Student: What is the target?

Tutor: A PepSY domain-containing protein from Gammaproteobacteria, possibly just one domain of it. The site of interest spans several strands, adjoining loops and one side of a helix.

Student: The target sequence is: MVNKSILLSFLIFTGSFLWAAENKAACENISKAQAVSIAQSAIKGKALSASRSKRGDTVVYRVKVLLENGRVRTILVDGCKGQVIKVD

The binder, a nanobody, starts as: QVQLVESGGGLVQAGGSLRLSCAASGRTFSDYGVGWFRQAPGKERDIVAAISWDGSNTYYADSVKGRFTISRDNAKNTVYLQMNSLKPEDTAVYYCNATGDGDDSENGFDSWGQGTQVTVSS

Tutor: Numbering runs sequentially along each chain, with no antibody scheme. All structures and outcomes here are computed, so real binding may differ. Each variant is compared with the baseline, the best design so far.

Student: Take the binder's glycine 33 to phenylalanine in CDR1, with threonine 99 to arginine, aspartate 101 to histidine and aspartate 103 to asparagine in CDR3. What do the old residues touch, and is this a better binder?

Tutor: The starting design has no reliable placement on the target, so their contacts are unknown. The variant is predicted to be poorer, and is also unplaced.

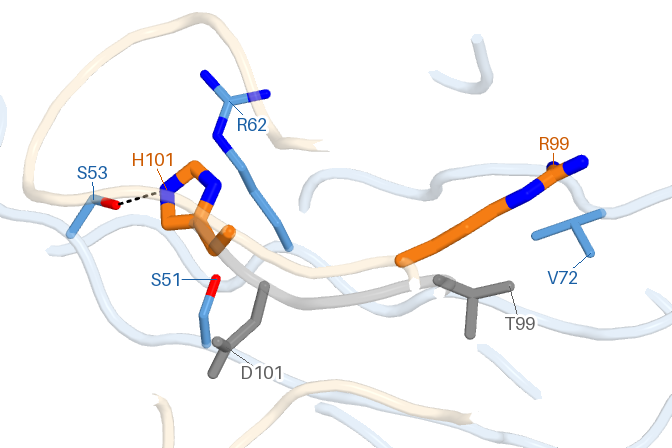
Aspartate 101 to histidine and threonine 99 to arginine near the target's Arg62 and Val72, with old side chains gray, new ones orange and target residues blue. Each close-up shows one of several predicted models, with close polar atoms joined by dashes; the text goes by what most predictions agree on, which may be fewer bonds.

Student: Does tyrosine 59 to arginine, in CDR2, make a weaker or stronger partner?

Tutor: Weaker, the prediction suggests. A positive charge replaces an aromatic ring, but no dependable contacts explain the loss.

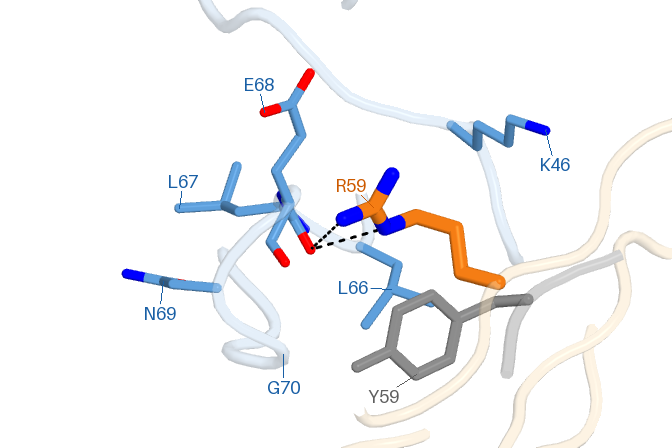
Tyrosine 59 to arginine, with the target's Lys46, Leu66 and Glu68.

Student: Tighter or looser binding after tryptophan 53 to arginine in CDR2 and glycine 102 to alanine in CDR3?

Tutor: Looser, as modelled. The binder gives up a large ring and a flexible glycine, and its position stays uncertain.

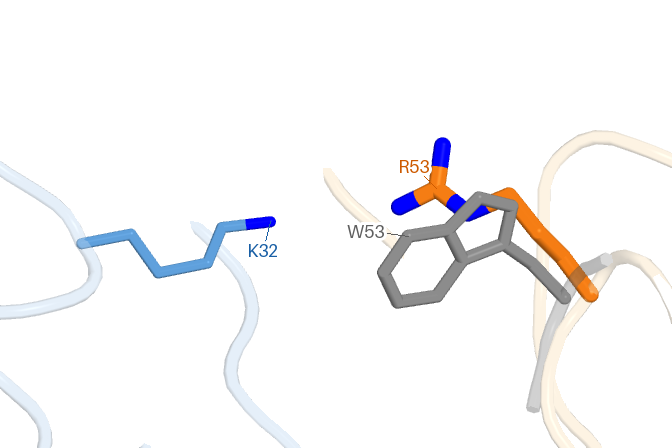
Tryptophan 53 to arginine, with the target's Lys32.

Student: Is it a better binder with glycine 33 to alanine, alanine 50 to serine, aspartate 101 to serine and aspartate 104 to tyrosine?

Tutor: No, it is predicted to be poorer. These swaps span all three CDRs, and no clear interface emerges to single one out.

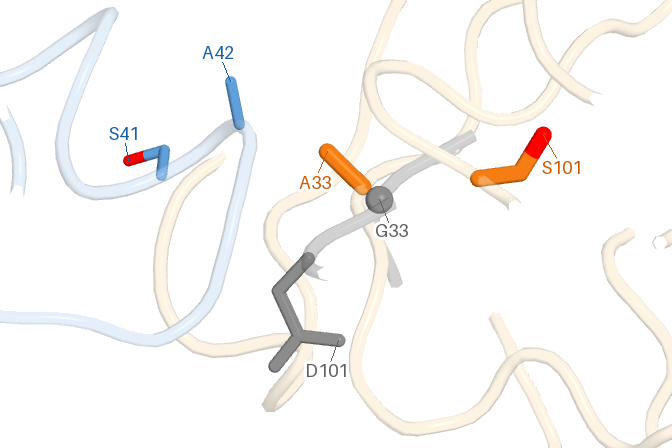
Glycine 33 to alanine and aspartate 101 to serine, with the target's Ser41 and Ala42.

Student: Does tyrosine 59 to aspartate give a weaker or stronger partner?

Tutor: Weaker, by prediction, and still unplaced. Since either charge loses here, the missing ring may matter more than the sign.

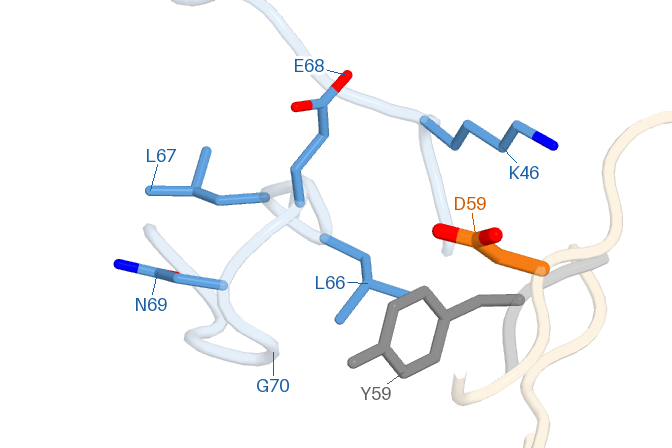
Tyrosine 59 to aspartate, with the target's Lys46, Leu66 and Glu68.

Student: Tighter or looser after aspartate 101 to tryptophan, aspartate 103 to tyrosine, aspartate 104 to threonine and aspartate 110 to isoleucine?

Tutor: Looser, in the prediction. Making CDR3 less acidic and more hydrophobic this way yields no trustworthy arrangement.

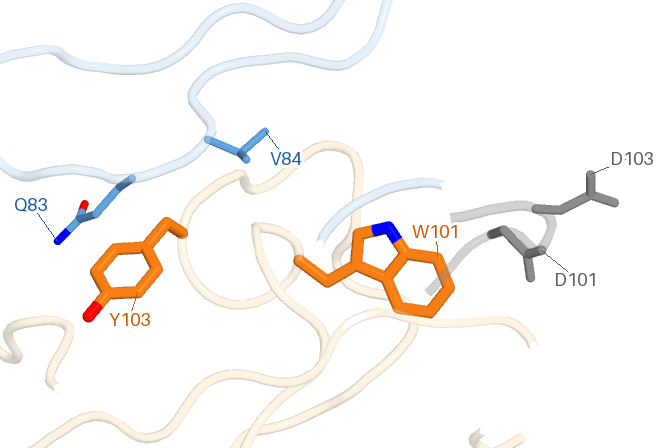
Aspartate 101 to tryptophan and aspartate 103 to tyrosine, with the target's Gln83 and Val84.

Student: Do tyrosine 59 to asparagine and aspartate 101 to serine make a better binder?

Tutor: No, a poorer one is expected, again without settled contacts. That fits a preference for the ring at 59, though the second swap clouds it.

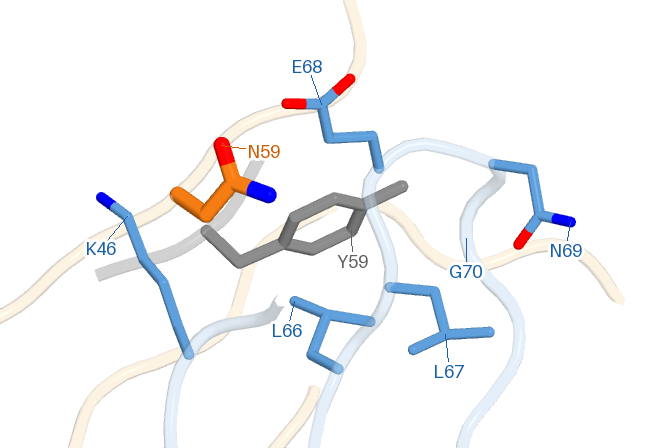
Tyrosine 59 to asparagine, with the target's Lys46, Leu66 and Glu68.

Student: Weaker or stronger with tyrosine 32 to arginine in CDR1 and serine 105 to tyrosine in CDR3?

Tutor: Far stronger, the prediction says, and both swaps enter the baseline. The binder now settles on the target. Its Arg32 grazes the target's Leu48 and Ser49, while its Tyr105 makes no lasting contact. Such faint contacts don't explain the gain, and neither swap can take sole credit.

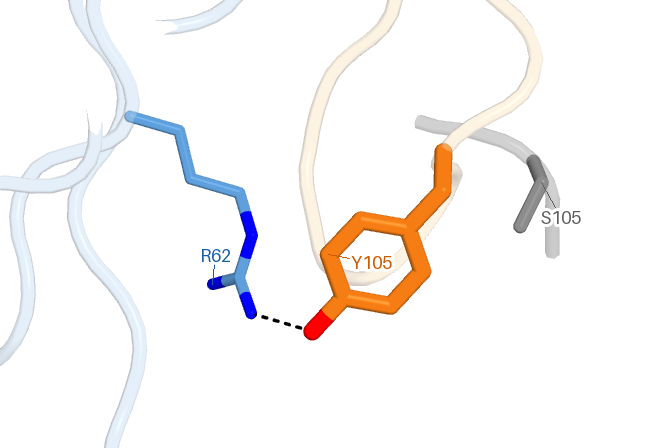
Serine 105 to tyrosine, with the target's Arg62.

Student: The binder's Asp31 brushes the target's Ser49, and its Ser52 rests against the target's Leu48. Tighter or looser after aspartate 31 to histidine and serine 52 to isoleucine?

Tutor: Much looser, as computed, and the defined placement disappears. Branched isoleucine may crowd the spot beside Leu48, but the histidine could also contribute.

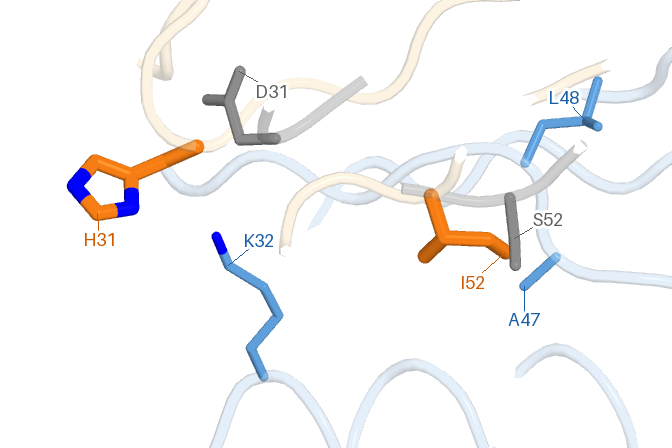
Serine 52 to isoleucine and aspartate 31 to histidine, with the target's Lys32, Ala47 and Leu48.

Student: The binder's Gly100 just reaches the target's Lys64. Does glycine 100 to glutamine make a better binder?

Tutor: No, they are predicted to be on par, and the baseline stays. Glutamine makes the same faint contact, so its side chain probably adds little.

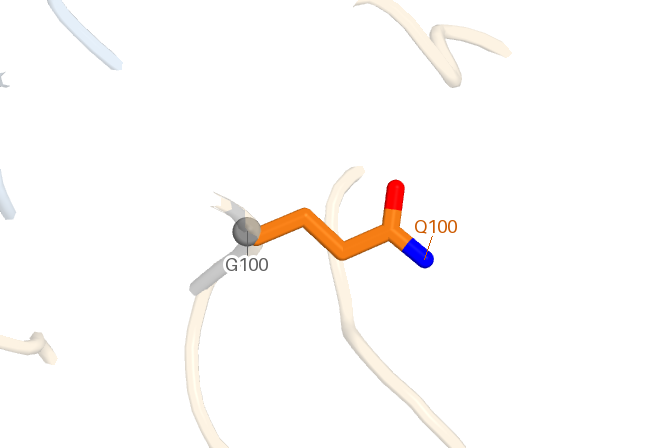
Glycine 100 to glutamine, with no target residue close enough to draw.

Student: The binder's Thr99 lies against the target's Leu48 and hydrogen-bonds to its Ser49. Does threonine 99 to valine give a weaker or stronger partner?

Tutor: Far weaker, by prediction, with no reliable placement left. Valine has nearly threonine's shape, but a methyl replaces the hydroxyl. The hydrogen bond to Ser49 is therefore probably an anchor that packing alone cannot replace.

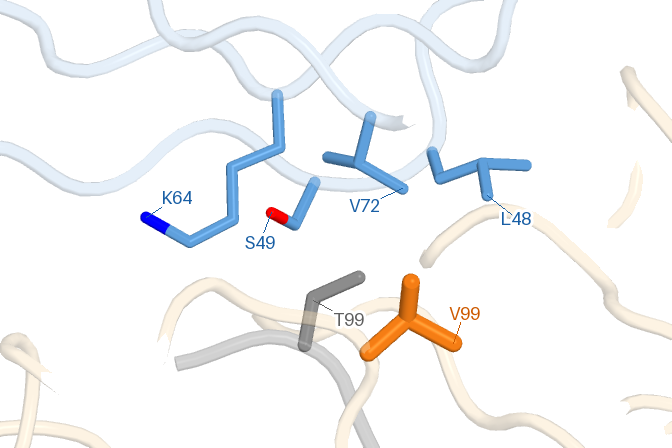
Threonine 99 to valine, with the target's Leu48, Ser49, Lys64 and Val72.

Student: Consider threonine 58 to serine, aspartate 101 to glutamate, glycine 108 to arginine and phenylalanine 109 to aspartate. Tighter or looser?

Tutor: Beforehand, the binder's Thr58 backbone hydrogen-bonds to the target's Lys46, and Asp101 has no regular partner. Gly108 skims the target's Lys64 and Val72, and Phe109 sits against that valine. Predicted binding is much looser, and the placement is lost. A charge replacing the ring beside hydrophobic Val72 is a plausible cause, though not an isolated one.

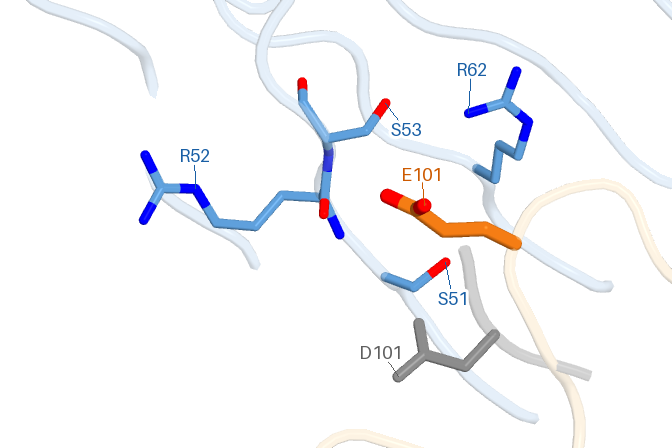
Aspartate 101 to glutamate, with the target's Ser51, Arg52, Ser53 and Arg62.

Student: Is it a better binder with arginine 32 to aspartate, serine 52 to asparagine, glycine 102 to arginine and tyrosine 105 to arginine?

Tutor: In the baseline, Arg32 lightly meets the target's Leu48 and Ser49, Ser52 leans on Leu48, and the other two hold no contact. The variant is predicted to be poorer. Asp32 and Asn52 still reach Leu48, and neither new arginine engages. The binder's Ile47 gains packing on the target's Gly70, and its Thr99 backbone bonds to Lys64, but its Asn57 loses a hydrogen bond to the target's Ala47 backbone. That loss may outweigh the gains.

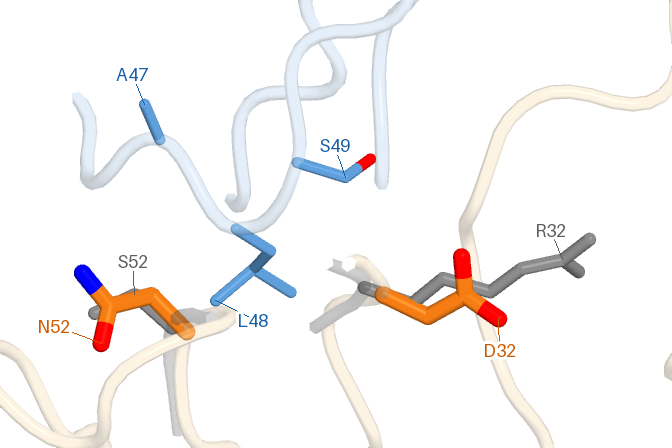
Serine 52 to asparagine and arginine 32 to aspartate, with the target's Ala47, Leu48 and Ser49.

Student: The binder's Tyr105 has no steady partner. Weaker or stronger with tyrosine 105 to asparagine?

Tutor: Stronger, the prediction suggests, so Asn105 joins the baseline. It hydrogen-bonds to the target's Lys64. A short amide can accept a bond from lysine's charged tip, which probably serves better than an idle ring.

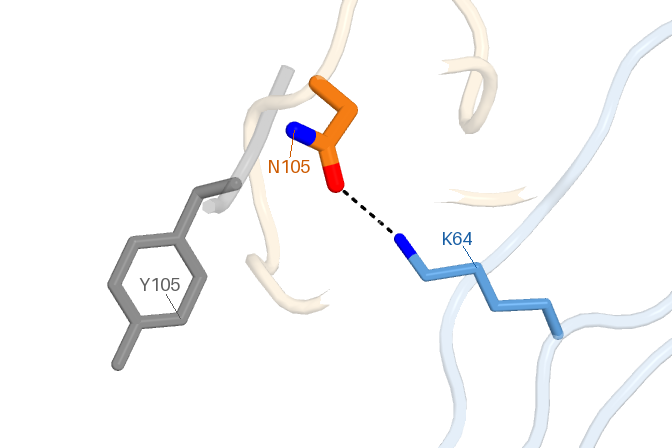
Tyrosine 105 to asparagine, with the target's Lys64.

Student: The binder's Asn107, in CDR3, lightly touches the target's Val72. Tighter or looser after asparagine 107 to aspartate?

Tutor: Much looser, as modelled. Asp107 holds no contact, and the binder's Gly102 backbone loses a hydrogen bond to the target's Lys64. The shape hardly changes, so the new charge may rearrange this already acidic loop.

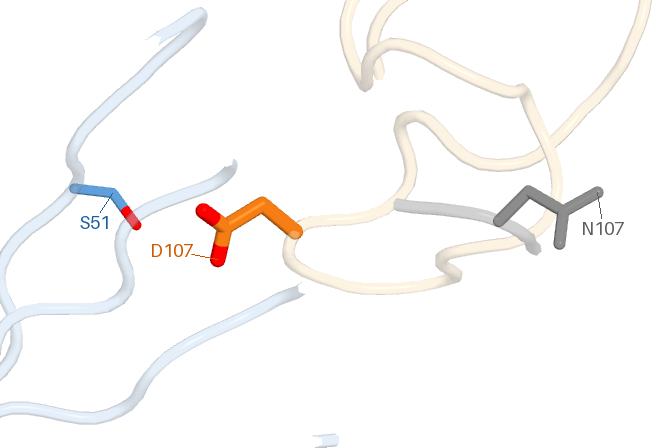
Asparagine 107 to aspartate, with the target's Ser51.

Student: Do glycine 100 to glutamine, aspartate 101 to serine, glutamate 106 to proline and phenylalanine 109 to tryptophan make a better binder?

Tutor: At present Gly100 grazes the target's Lys64, Asp101 grazes its Arg62, Glu106 has no stable contact, and Phe109 covers its Leu48 and Val72. The variant is predicted to be better, and all four swaps carry forward.

Gln100 and Ser101 brush the target's Lys64, and Pro106 its Arg71 and Val72. Trp109 keeps the packing and hydrogen-bonds to the target's Gly70 backbone, something phenylalanine's ring cannot do. The binder's Thr99 gains packing on Val72, and its Asp103 gains a salt bridge with Lys64 and a hydrogen bond to the target's Thr74. Proline may stiffen the loop helpfully, but the credit cannot be divided.

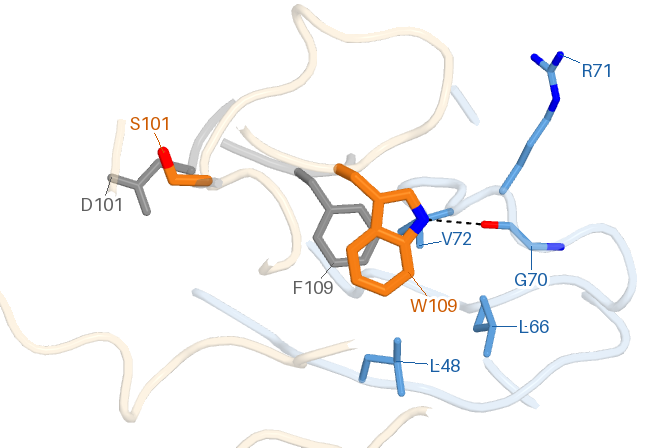
Phenylalanine 109 to tryptophan and aspartate 101 to serine, with the target's Leu48, Gly70 and Val72.

Student: The binder's Ser52 sits against the target's Leu48. Does serine 52 to phenylalanine give a weaker or stronger partner?

Tutor: Far weaker, by prediction. The ring spreads over the target's Lys46, Ala47 and Leu48, but the binder loses its Thr58 backbone bond to Lys46, its Thr99 packing on Val72 and its Asp103 salt bridge with Lys64. The bulk probably wedges the surfaces apart, consistent with the losing variants carrying isoleucine or asparagine here.

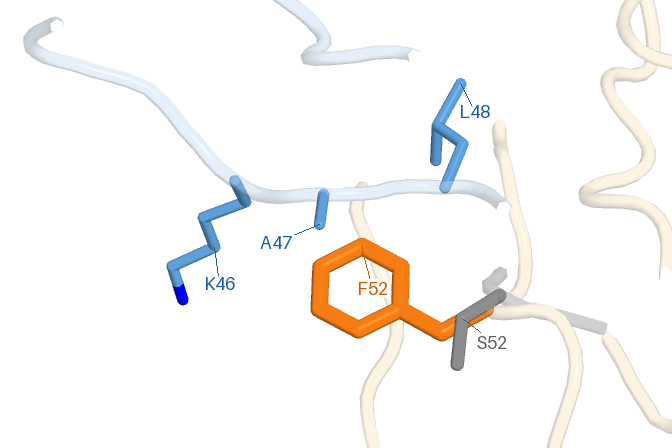
Serine 52 to phenylalanine, with the target's Lys46, Ala47 and Leu48.

Student: Which design is best overall?

Tutor: The baseline with Arg32, Gln100, Ser101, Asn105, Pro106 and Trp109. It is predicted to bind far better than the start, with moderate confidence in its interface.

Its sequence is: QVQLVESGGGLVQAGGSLRLSCAASGRTFSDRGVGWFRQAPGKERDIVAAISWDGSNTYYADSVKGRFTISRDNAKNTVYLQMNSLKPEDTAVYYCNATQSGDDNPNGWDSWGQGTQVTVSS

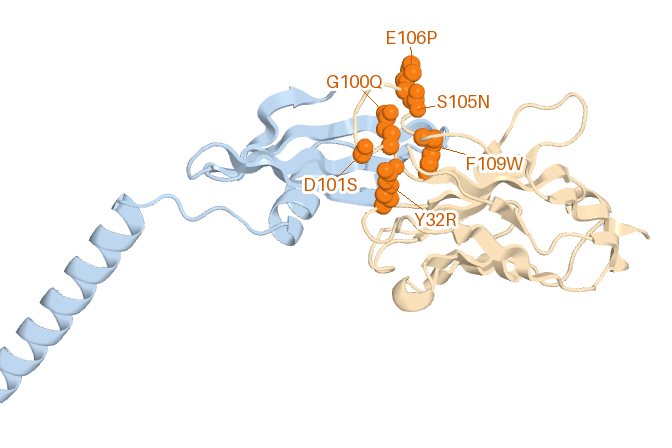
The whole final complex, with the target pale blue, the binder pale orange and side chains that differ from the start as orange spheres.

Student: So what does this target want from a binder?

Tutor: The predictions favor covering its hydrophobic Leu48, Leu66 and Val72 while satisfying nearby polar groups. The binder's Trp53 and Trp109 bring large rings to Leu48, with Trp53 also reaching the target's helix, and Tyr59 lies on Leu66. Position 99 favors threonine, whose hydroxyl bonds to the target's Ser49, and position 52 a small residue like serine.

Around that core, the binder's Asp103 pairs with the target's Arg62 and Lys64, despite the like charge of the target's Asp88 nearby. The binder's Asn57 bonds to the target's Gln40 and Ala47, and backbone bonds from binder positions 33, 53, 58, 102 and 107 fasten the loops. Asparagine beats tyrosine at 105, although its bond to Lys64 is not evident in the final complex.

The predictions argue against bulk at 52, losing the hydroxyl at 99, a negative charge at 107 and, less firmly, removing the rings at 59 and 109.